Changing a minibinder for a Bradyrhizobium Crp/Fnr regulator

The target, a Crp/Fnr family transcriptional regulator from Bradyrhizobium: MEWIKPFMTERKYRRGDTLFKIHDTANEMFLTVTGKFLVKEINVEIPPGRLMGELGFLTPNNRRTGTVECIEDGQVLTITYERLLEIYFQSNQQFGYYILLLTSQRLLENNQRLQENISRLEATLAQEKAARETAAAHGIA

The starting binder: SLENLARKIAFISDAKFHIRQMKENGSEPFSDEEYDEIEKSLEEYLEEIEAEYEEEKAEEEAAQ

Folding the sequences together gives this model.
């Protein structure tokens, strides 16, 4: 997105680079432009056009909730949380609106992934319960 | 700091308001259910930040 480049800083990464690690103090978020990135803890690939590191901003203590590694050479745009707040409260509504939409998309994606994981765990527990009940029935017989 | 937490609270509160307005206006790109989900998520984060703000405020007052 060419119109947002004056608000953000370009940064390039190569495969194998770590952008940030879980539990680090966070002060910036990233918008992917090219390449591919991986959230290591949940094995989720992040394509171009997505925010990363926004969750640290949503925490009270600015802590990274995951580790992001570059898995395909590329570039990002980055902005500090402080600069984001300055721009937002100085009435650049187009930039603020864009960040809001990207954050909202990430929140929906995270919630959908959480529900998928819960469904998998529920299926596993149901399968284990059924196996125990079958074993108990055979033991009686 | 308290000032940084207050700015986050203001930002996230404004974000919630705008999400609600977008839903009420029938705006794209999200469905009504997706707007509700976004608002709920923002509210949950906001509650955590507000709790930390009140905790730090109480700690500063006790130290004075």
């Amino acid at each position: 997105m060419e119109w947002i480049k004056p608000f953000m800083t370009e940064r390039k990464y190569r495969r194998g680079d770590t952008l940030f690690k879980i539990h680090d103090t966070a002060n910036e978020m990233f918008l992917t432009v090219t390449g591919k990135f991986l959230v290591k803890e949940i094995n989720v690939e992040i394509p171009p056009g997505r925010l990363m590191g926004e969750l640290g901003f949503l925490t009270p203590n600015n802590r990274r909730t995951g580790t992001v590694e570059c898995i395909e050479d590329g570039q990002v745009l980055t902005i500090t949380y402080e600069r984001l707040l300055e721009i937002y409260f100085q009435s650049n509504q187009q930039f603020g609106y864009y960040i809001l939409l990207l954050t909202s998309q990430r929140l929906l994606e995270n919630n959908q992934r959480l529900q998928e994981n819960i469904s998998r765990l529920e299926a596993t527990l149901a399968q284990e319960k059924a196996a125990r009940e079958t074993a108990a029935a055979h033991g009686i017989a | 700091s308290l000032e940084n937490l207050a700015r986050k609270i203001a930002f996230i509160s404004d974000a919630k308001f705008h999400i609600r307005q977008m839903k009420e206006n029938g705006s794209e790109p999200f469905s009504d259910e997706e707007y509700d989900e976004i608002e709920k998520s923002l509210e949950e984060y906001l509650e955590e930040i507000e709790a930390e703000y009140e905790e730090e405020k109480a700690e500063e007052e006790a130290a004075q």

Every structure and binding effect described here was computed, not measured.

The first candidate changed the binder's asparagine 4 to tyrosine and glutamate 37 to isoleucine, which seemed to help predicted binding. On the first helix, Asn4 had made no steady contact, whereas Tyr4 hydrogen-bonded to the target's Asn62 and lay against Glu82 and Leu85. On the second helix, Ile37 gave up a hydrogen bond to the target's Asn111 but still touched it and Leu108. Both changes were kept, though neither could be credited alone.

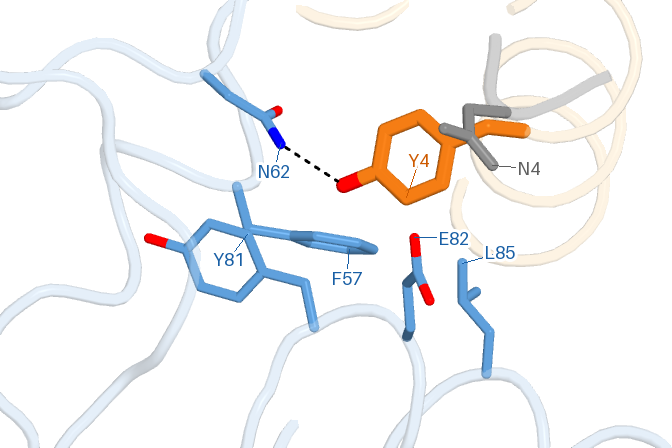
Asparagine 4 to tyrosine, with the old side chain gray, the new one orange and target residues, including Asn62, Glu82 and Leu85, blue. These views use one predicted model apiece and draw its polar contacts as dashes; some don't hold up in repeat predictions, and the text doesn't count them.

With aspartate 14 changed to leucine and leucine 42 to asparagine, the modelled hold was far looser than that of the best design so far. Leu14 reached the target's Phe89 but could not keep aspartate's hydrogen bond to Tyr88, and polar Asn42 only grazed the target's greasy Leu107. Either loss could have been responsible.

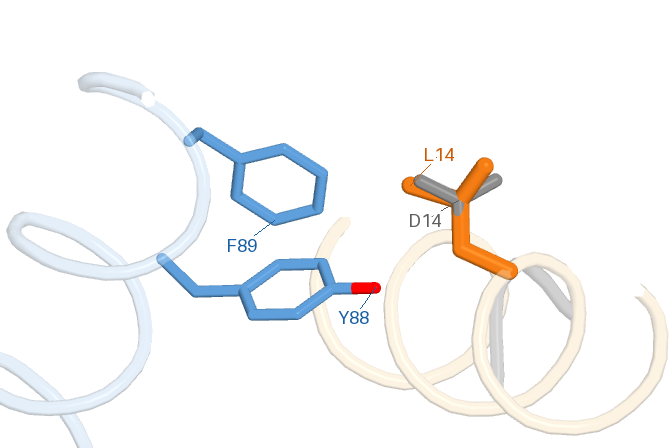
Aspartate 14 to leucine, beside the target's Tyr88 and Phe89.

Isoleucine 49 to leucine appeared beneficial to predicted binding and was carried forward. This second-helix residue still touched the target's Leu58 and Pro60 and now met Thr59, as did the binder's Tyr45, although Tyr4 lost Asn62. Branching farther from the backbone may have suited this target loop.

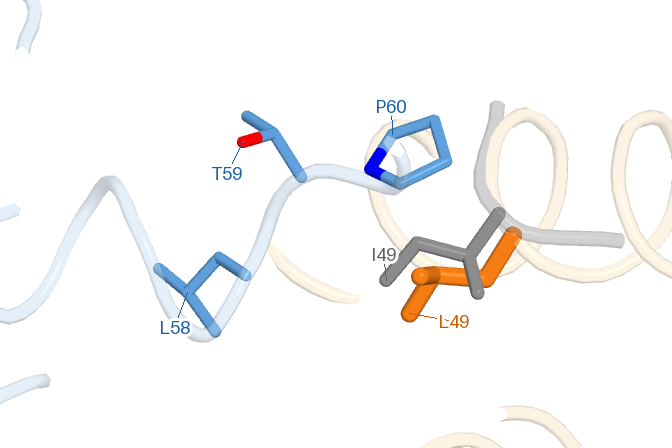
Isoleucine 49 to leucine, beside the target's Leu58, Thr59 and Pro60.

The thing to know about alanine 15 to tryptophan was that it weakened the predicted interaction. Alanine had touched only the target's Leu100; tryptophan added Ile99, Thr103 and a hydrogen bond to the Gly96 backbone. But the binder's Tyr45 lost Thr59 and its Leu49 lost Leu58, so fitting the large ring may have disturbed the second helix.

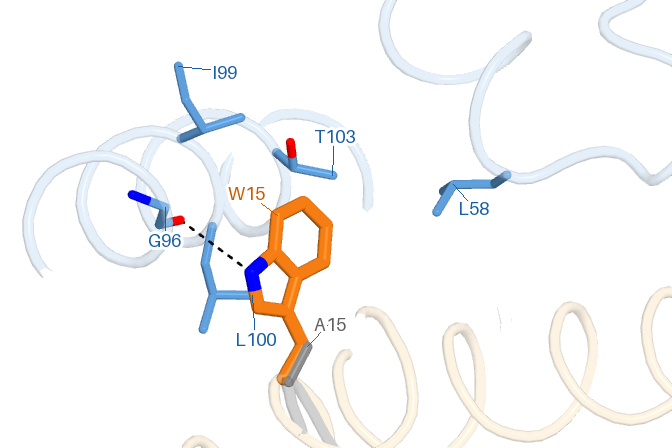
Alanine 15 to tryptophan, near the target's Gly96, Ile99, Leu100 and Thr103.

Changing tyrosine 4 to serine and isoleucine 38 to valine seemed to hurt badly in the model. Little Ser4 lost tyrosine's contact with the target's Leu85, while Val38 still met Ser104 and Leu108. Elsewhere, the binder's Ala15 and His18 came off the target's Leu100. Shrinking both side chains perhaps loosened the overall fit.

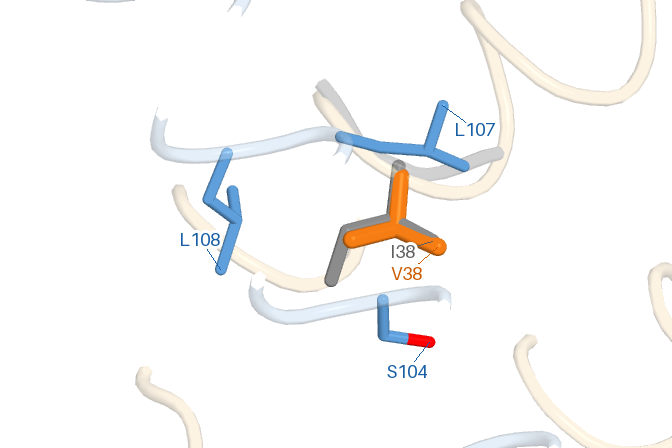
Isoleucine 38 to valine, near the target's Ser104, Leu107 and Leu108.

The next candidate combined aspartate 14 to glycine, alanine 15 to tryptophan, tyrosine 45 to serine and glutamate 52 to alanine. Its predicted hold was looser than that of the best design so far. Gly14 lost the hydrogen bond to the target's Tyr88, and Trp15 sat as it had previously. Ser45 hydrogen-bonded to the target's Leu58 backbone but left Thr59, while Ala52 stayed on Pro60. Glycine also tends to destabilize helices, but no one change could be blamed.

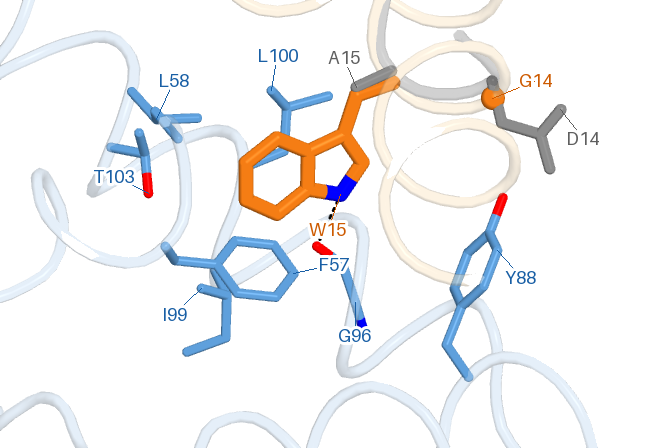
Alanine 15 to tryptophan and aspartate 14 to glycine, near the target's Tyr88, Gly96 and Leu100.

Isoleucine 38 to phenylalanine appeared highly detrimental to predicted binding. The ring touched the same target residues, Ser104 and Leu108, but the binder's Ile19, Phe30 and Ile37 lost Leu100, Ser104 and Leu108 respectively. It was probably too bulky, propping its neighbors away from the target helix.

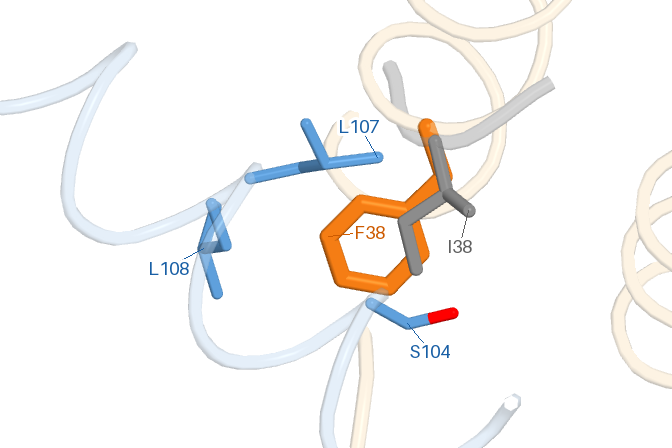
Isoleucine 38 to phenylalanine, near the target's Ser104, Leu107 and Leu108.

Glutamate 52 to asparagine left the predicted interaction essentially alone and was not kept. Both side chains rested on the target's Pro60, suggesting that the negative charge mattered little.

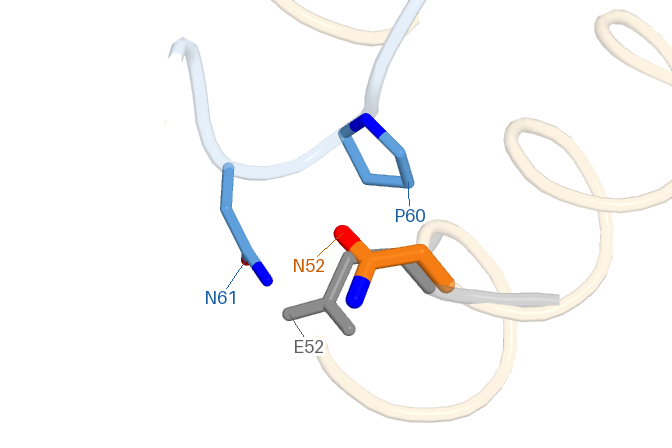
Glutamate 52 to asparagine, beside the target's Pro60 and Asn61.

Isoleucine 19 to phenylalanine with glutamate 34 to glutamine seemed to do little in the model, and both were set aside. Phe19 added the target's Ser104 to Leu100, and Gln34 stayed on Leu108. Gains and losses elsewhere may have cancelled: the binder's Phe30 reached the target's Leu101, for instance, as Met22 left it.

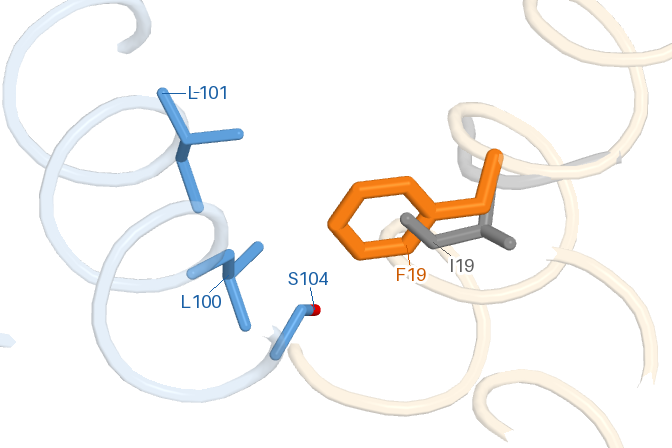
Isoleucine 19 to phenylalanine, near the target's Leu100, Leu101 and Ser104.

With phenylalanine 11 changed to serine, histidine 18 to arginine, isoleucine 38 to methionine and leucine 42 to asparagine, the predicted hold was much looser. The model could not place this candidate reliably, so its contacts were unknown. Phe11 had nestled among the target's Phe57, Leu85, Tyr88, Phe89 and Gly96, a largely hydrophobic pocket that serine could hardly fill, though the other changes may have contributed.

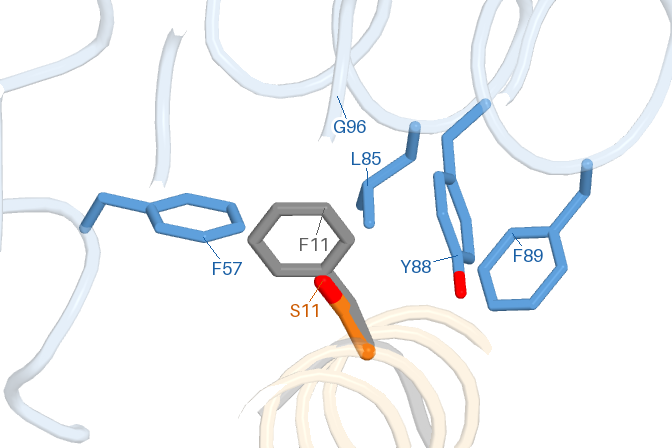
Phenylalanine 11 to serine, overlaid on the earlier design's pose near the target's Phe57, Leu85, Tyr88 and Phe89.

Phenylalanine 11 to glutamine, isoleucine 12 to glutamate, isoleucine 38 to valine and leucine 49 to tryptophan together appeared very damaging to predicted binding. Again, no trustworthy arrangement emerged. Polar side chains had replaced two that lay against the target's Phe57, and tryptophan may have crowded its Leu58–Pro60 stretch.

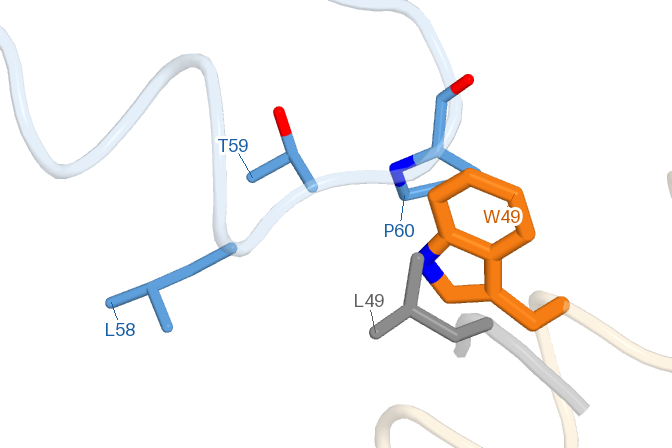
Leucine 49 to tryptophan, overlaid on the earlier design's pose near the target's Leu58, Thr59 and Pro60.

Glutamate 34 to isoleucine with tyrosine 45 to phenylalanine greatly weakened the predicted interaction and left the binder's placement uncertain. Glu34 had touched the target's Leu108, and Tyr45 its Leu58 and Thr59. Neither had a hydrogen bond to the target to lose, so the old contacts did not explain this result.

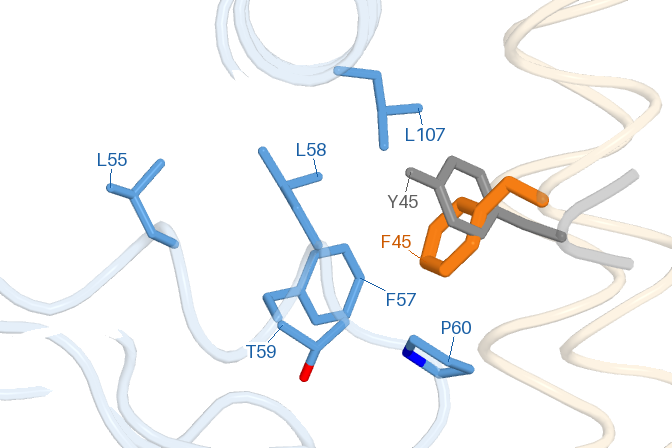
Tyrosine 45 to phenylalanine, near the target's Leu58, Thr59 and Pro60.

Lysine 8 to tyrosine seemed to hurt severely, with no dependable complex predicted. From the first helix, Lys8 had lain against the target's Phe57 and hydrogen-bonded to Asn62 and the backbones of Phe57 and Thr59. A flexible chain tipped with an amino group can serve several acceptors at once, which a rigid tyrosine probably could not.

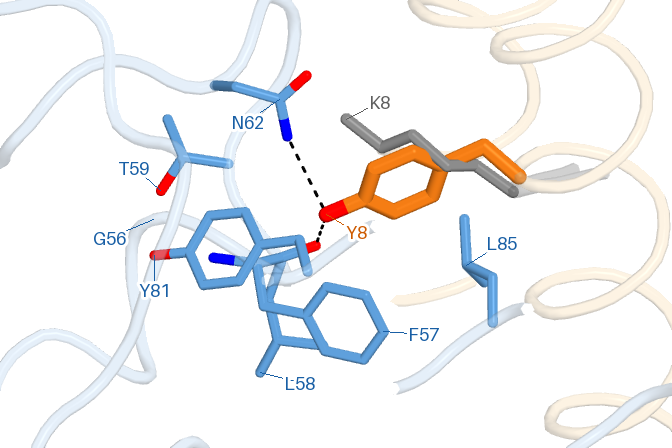
Lysine 8 to tyrosine, near the target's Phe57, Thr59 and Asn62.

Another candidate changed phenylalanine 11 to leucine, alanine 15 to valine, leucine 42 to valine and tyrosine 45 to arginine. Its predicted hold was far looser than that of the best design so far, and its position unresolved. Leucine may have underfilled the Phe11 pocket, the valines facing the target's Leu100 and Leu107 were poorer helix formers, and arginine brought charge toward its Leu58. These effects could not be separated.

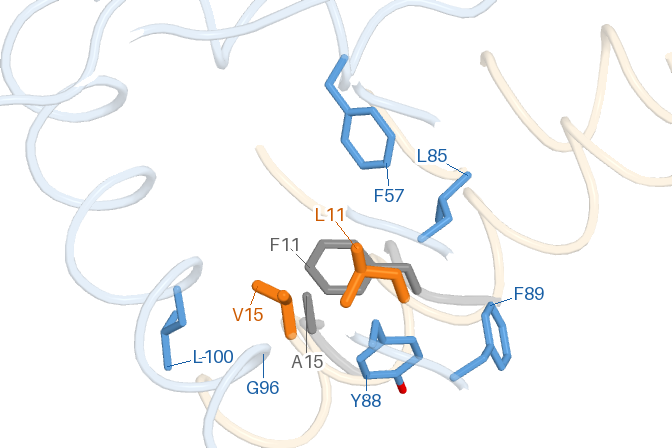
Phenylalanine 11 to leucine and alanine 15 to valine, near the target's Phe57, Tyr88, Phe89 and Leu100.

Histidine 18 to phenylalanine appeared beneficial in the model and was kept. Both rings, on the first helix, touched the target's Tyr97 and Leu100. With the partners unchanged, the gain plausibly came from matching a less polar ring to a hydrophobic surface.

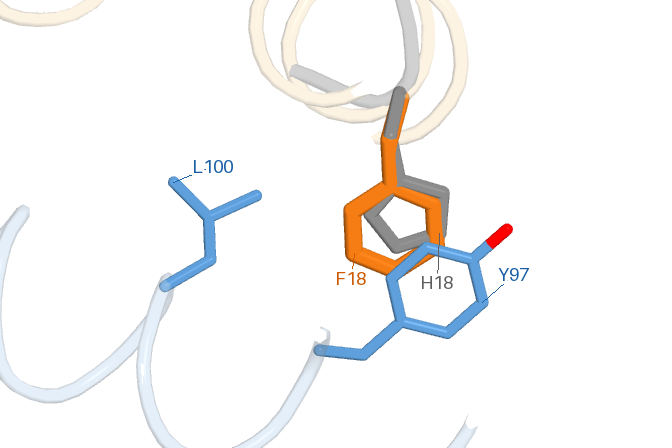
Histidine 18 to phenylalanine, beside the target's Tyr97 and Leu100.

Alanine 15 to tryptophan, isoleucine 19 to leucine, leucine 42 to phenylalanine and glutamate 52 to alanine together strengthened the predicted interaction, and all were carried forward. Trp15 now lay differently, against the target's Tyr97, Leu100 and Leu101, with a hydrogen bond to Ser104. Phe42 spread from the target's Leu107 to Leu58, Thr103 and Ser104. Leu19 left Leu100 and only brushed Ser104, while Ala52 stayed on Pro60. Changed neighbors may have let tryptophan settle better than before, but the credit belonged to the group.

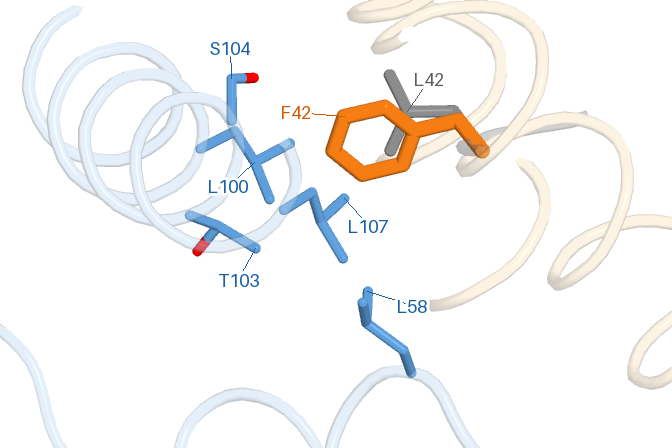
Leucine 42 to phenylalanine, near the target's Leu58, Thr103, Ser104 and Leu107.

Tryptophan 15 to asparagine seemed to hurt predicted binding a great deal. Asn15 kept only the target's Leu100, losing Tyr97, Leu101 and the Ser104 hydrogen bond. In these surroundings, the large ring apparently mattered.

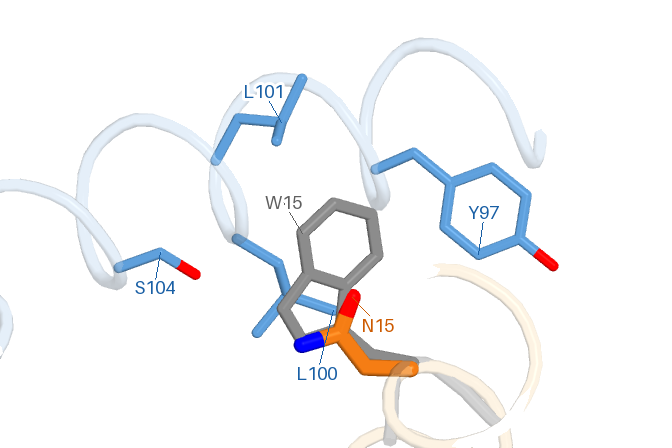
Tryptophan 15 to asparagine, near the target's Tyr97, Leu100, Leu101 and Ser104.

With phenylalanine 11 changed to tryptophan, the modelled hold was looser than that of the best design so far. Trp11 gained the target's Ile99 and a hydrogen bond to the Gly96 backbone, but lost Phe89, and the binder's Ile12 came off Phe57. The pocket seemed better shaped for phenylalanine.

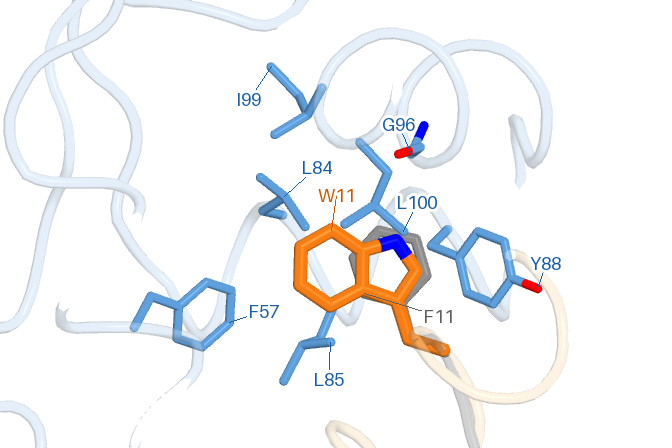
Phenylalanine 11 to tryptophan, near the target's Phe57, Tyr88, Gly96 and Ile99.

The best design overall, predicted to bind far better than the start, carried Tyr4, Trp15, Phe18, Leu19, Ile37, Phe42, Leu49 and Ala52: SLEYLARKIAFISDWKFFLRQMKENGSEPFSDEEYDIIEKSFEEYLEELEAAYEEEKAEEEAAQ

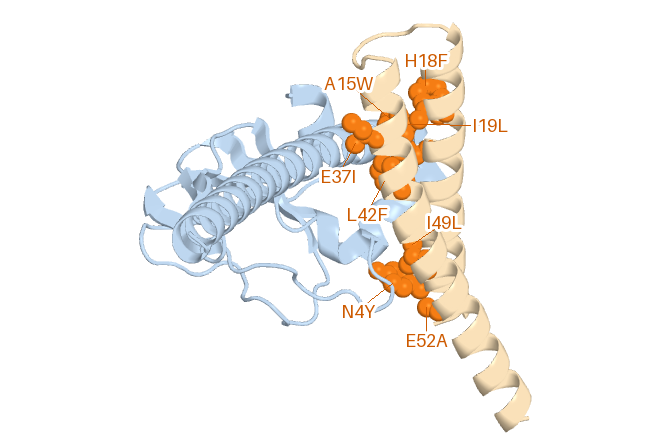
The final complex, with the target pale blue, the binder pale orange and side chains that differ from the start as orange spheres.

For this target, the predictions favored a largely hydrophobic face with a few well-placed hydrogen bonds. On the binder's first helix, that meant lysine at 8 for the target's Phe57, Thr59 and Asn62, phenylalanine at 11 for the pocket around Leu85 and Tyr88, and phenylalanine at 18 against Tyr97. Tryptophan at 15 was favored only in the design that also had Phe18, Leu19, Phe42 and Ala52. Tyr4 and Asp14 supplied hydrogen bonds, but were never tested alone.

On the second helix, the predictions favored isoleucine at 38 by the target's Ser104, leucine at 49 by Leu58 and Pro60 and, less certainly, phenylalanine at 42 by Leu107 and tyrosine at 45 by Leu58. Position 52 looked tolerant. They argued against tyrosine at 8, extra bulk at 11 or 38, and polar replacements in the hydrophobic center, even when a change brought new contacts of its own.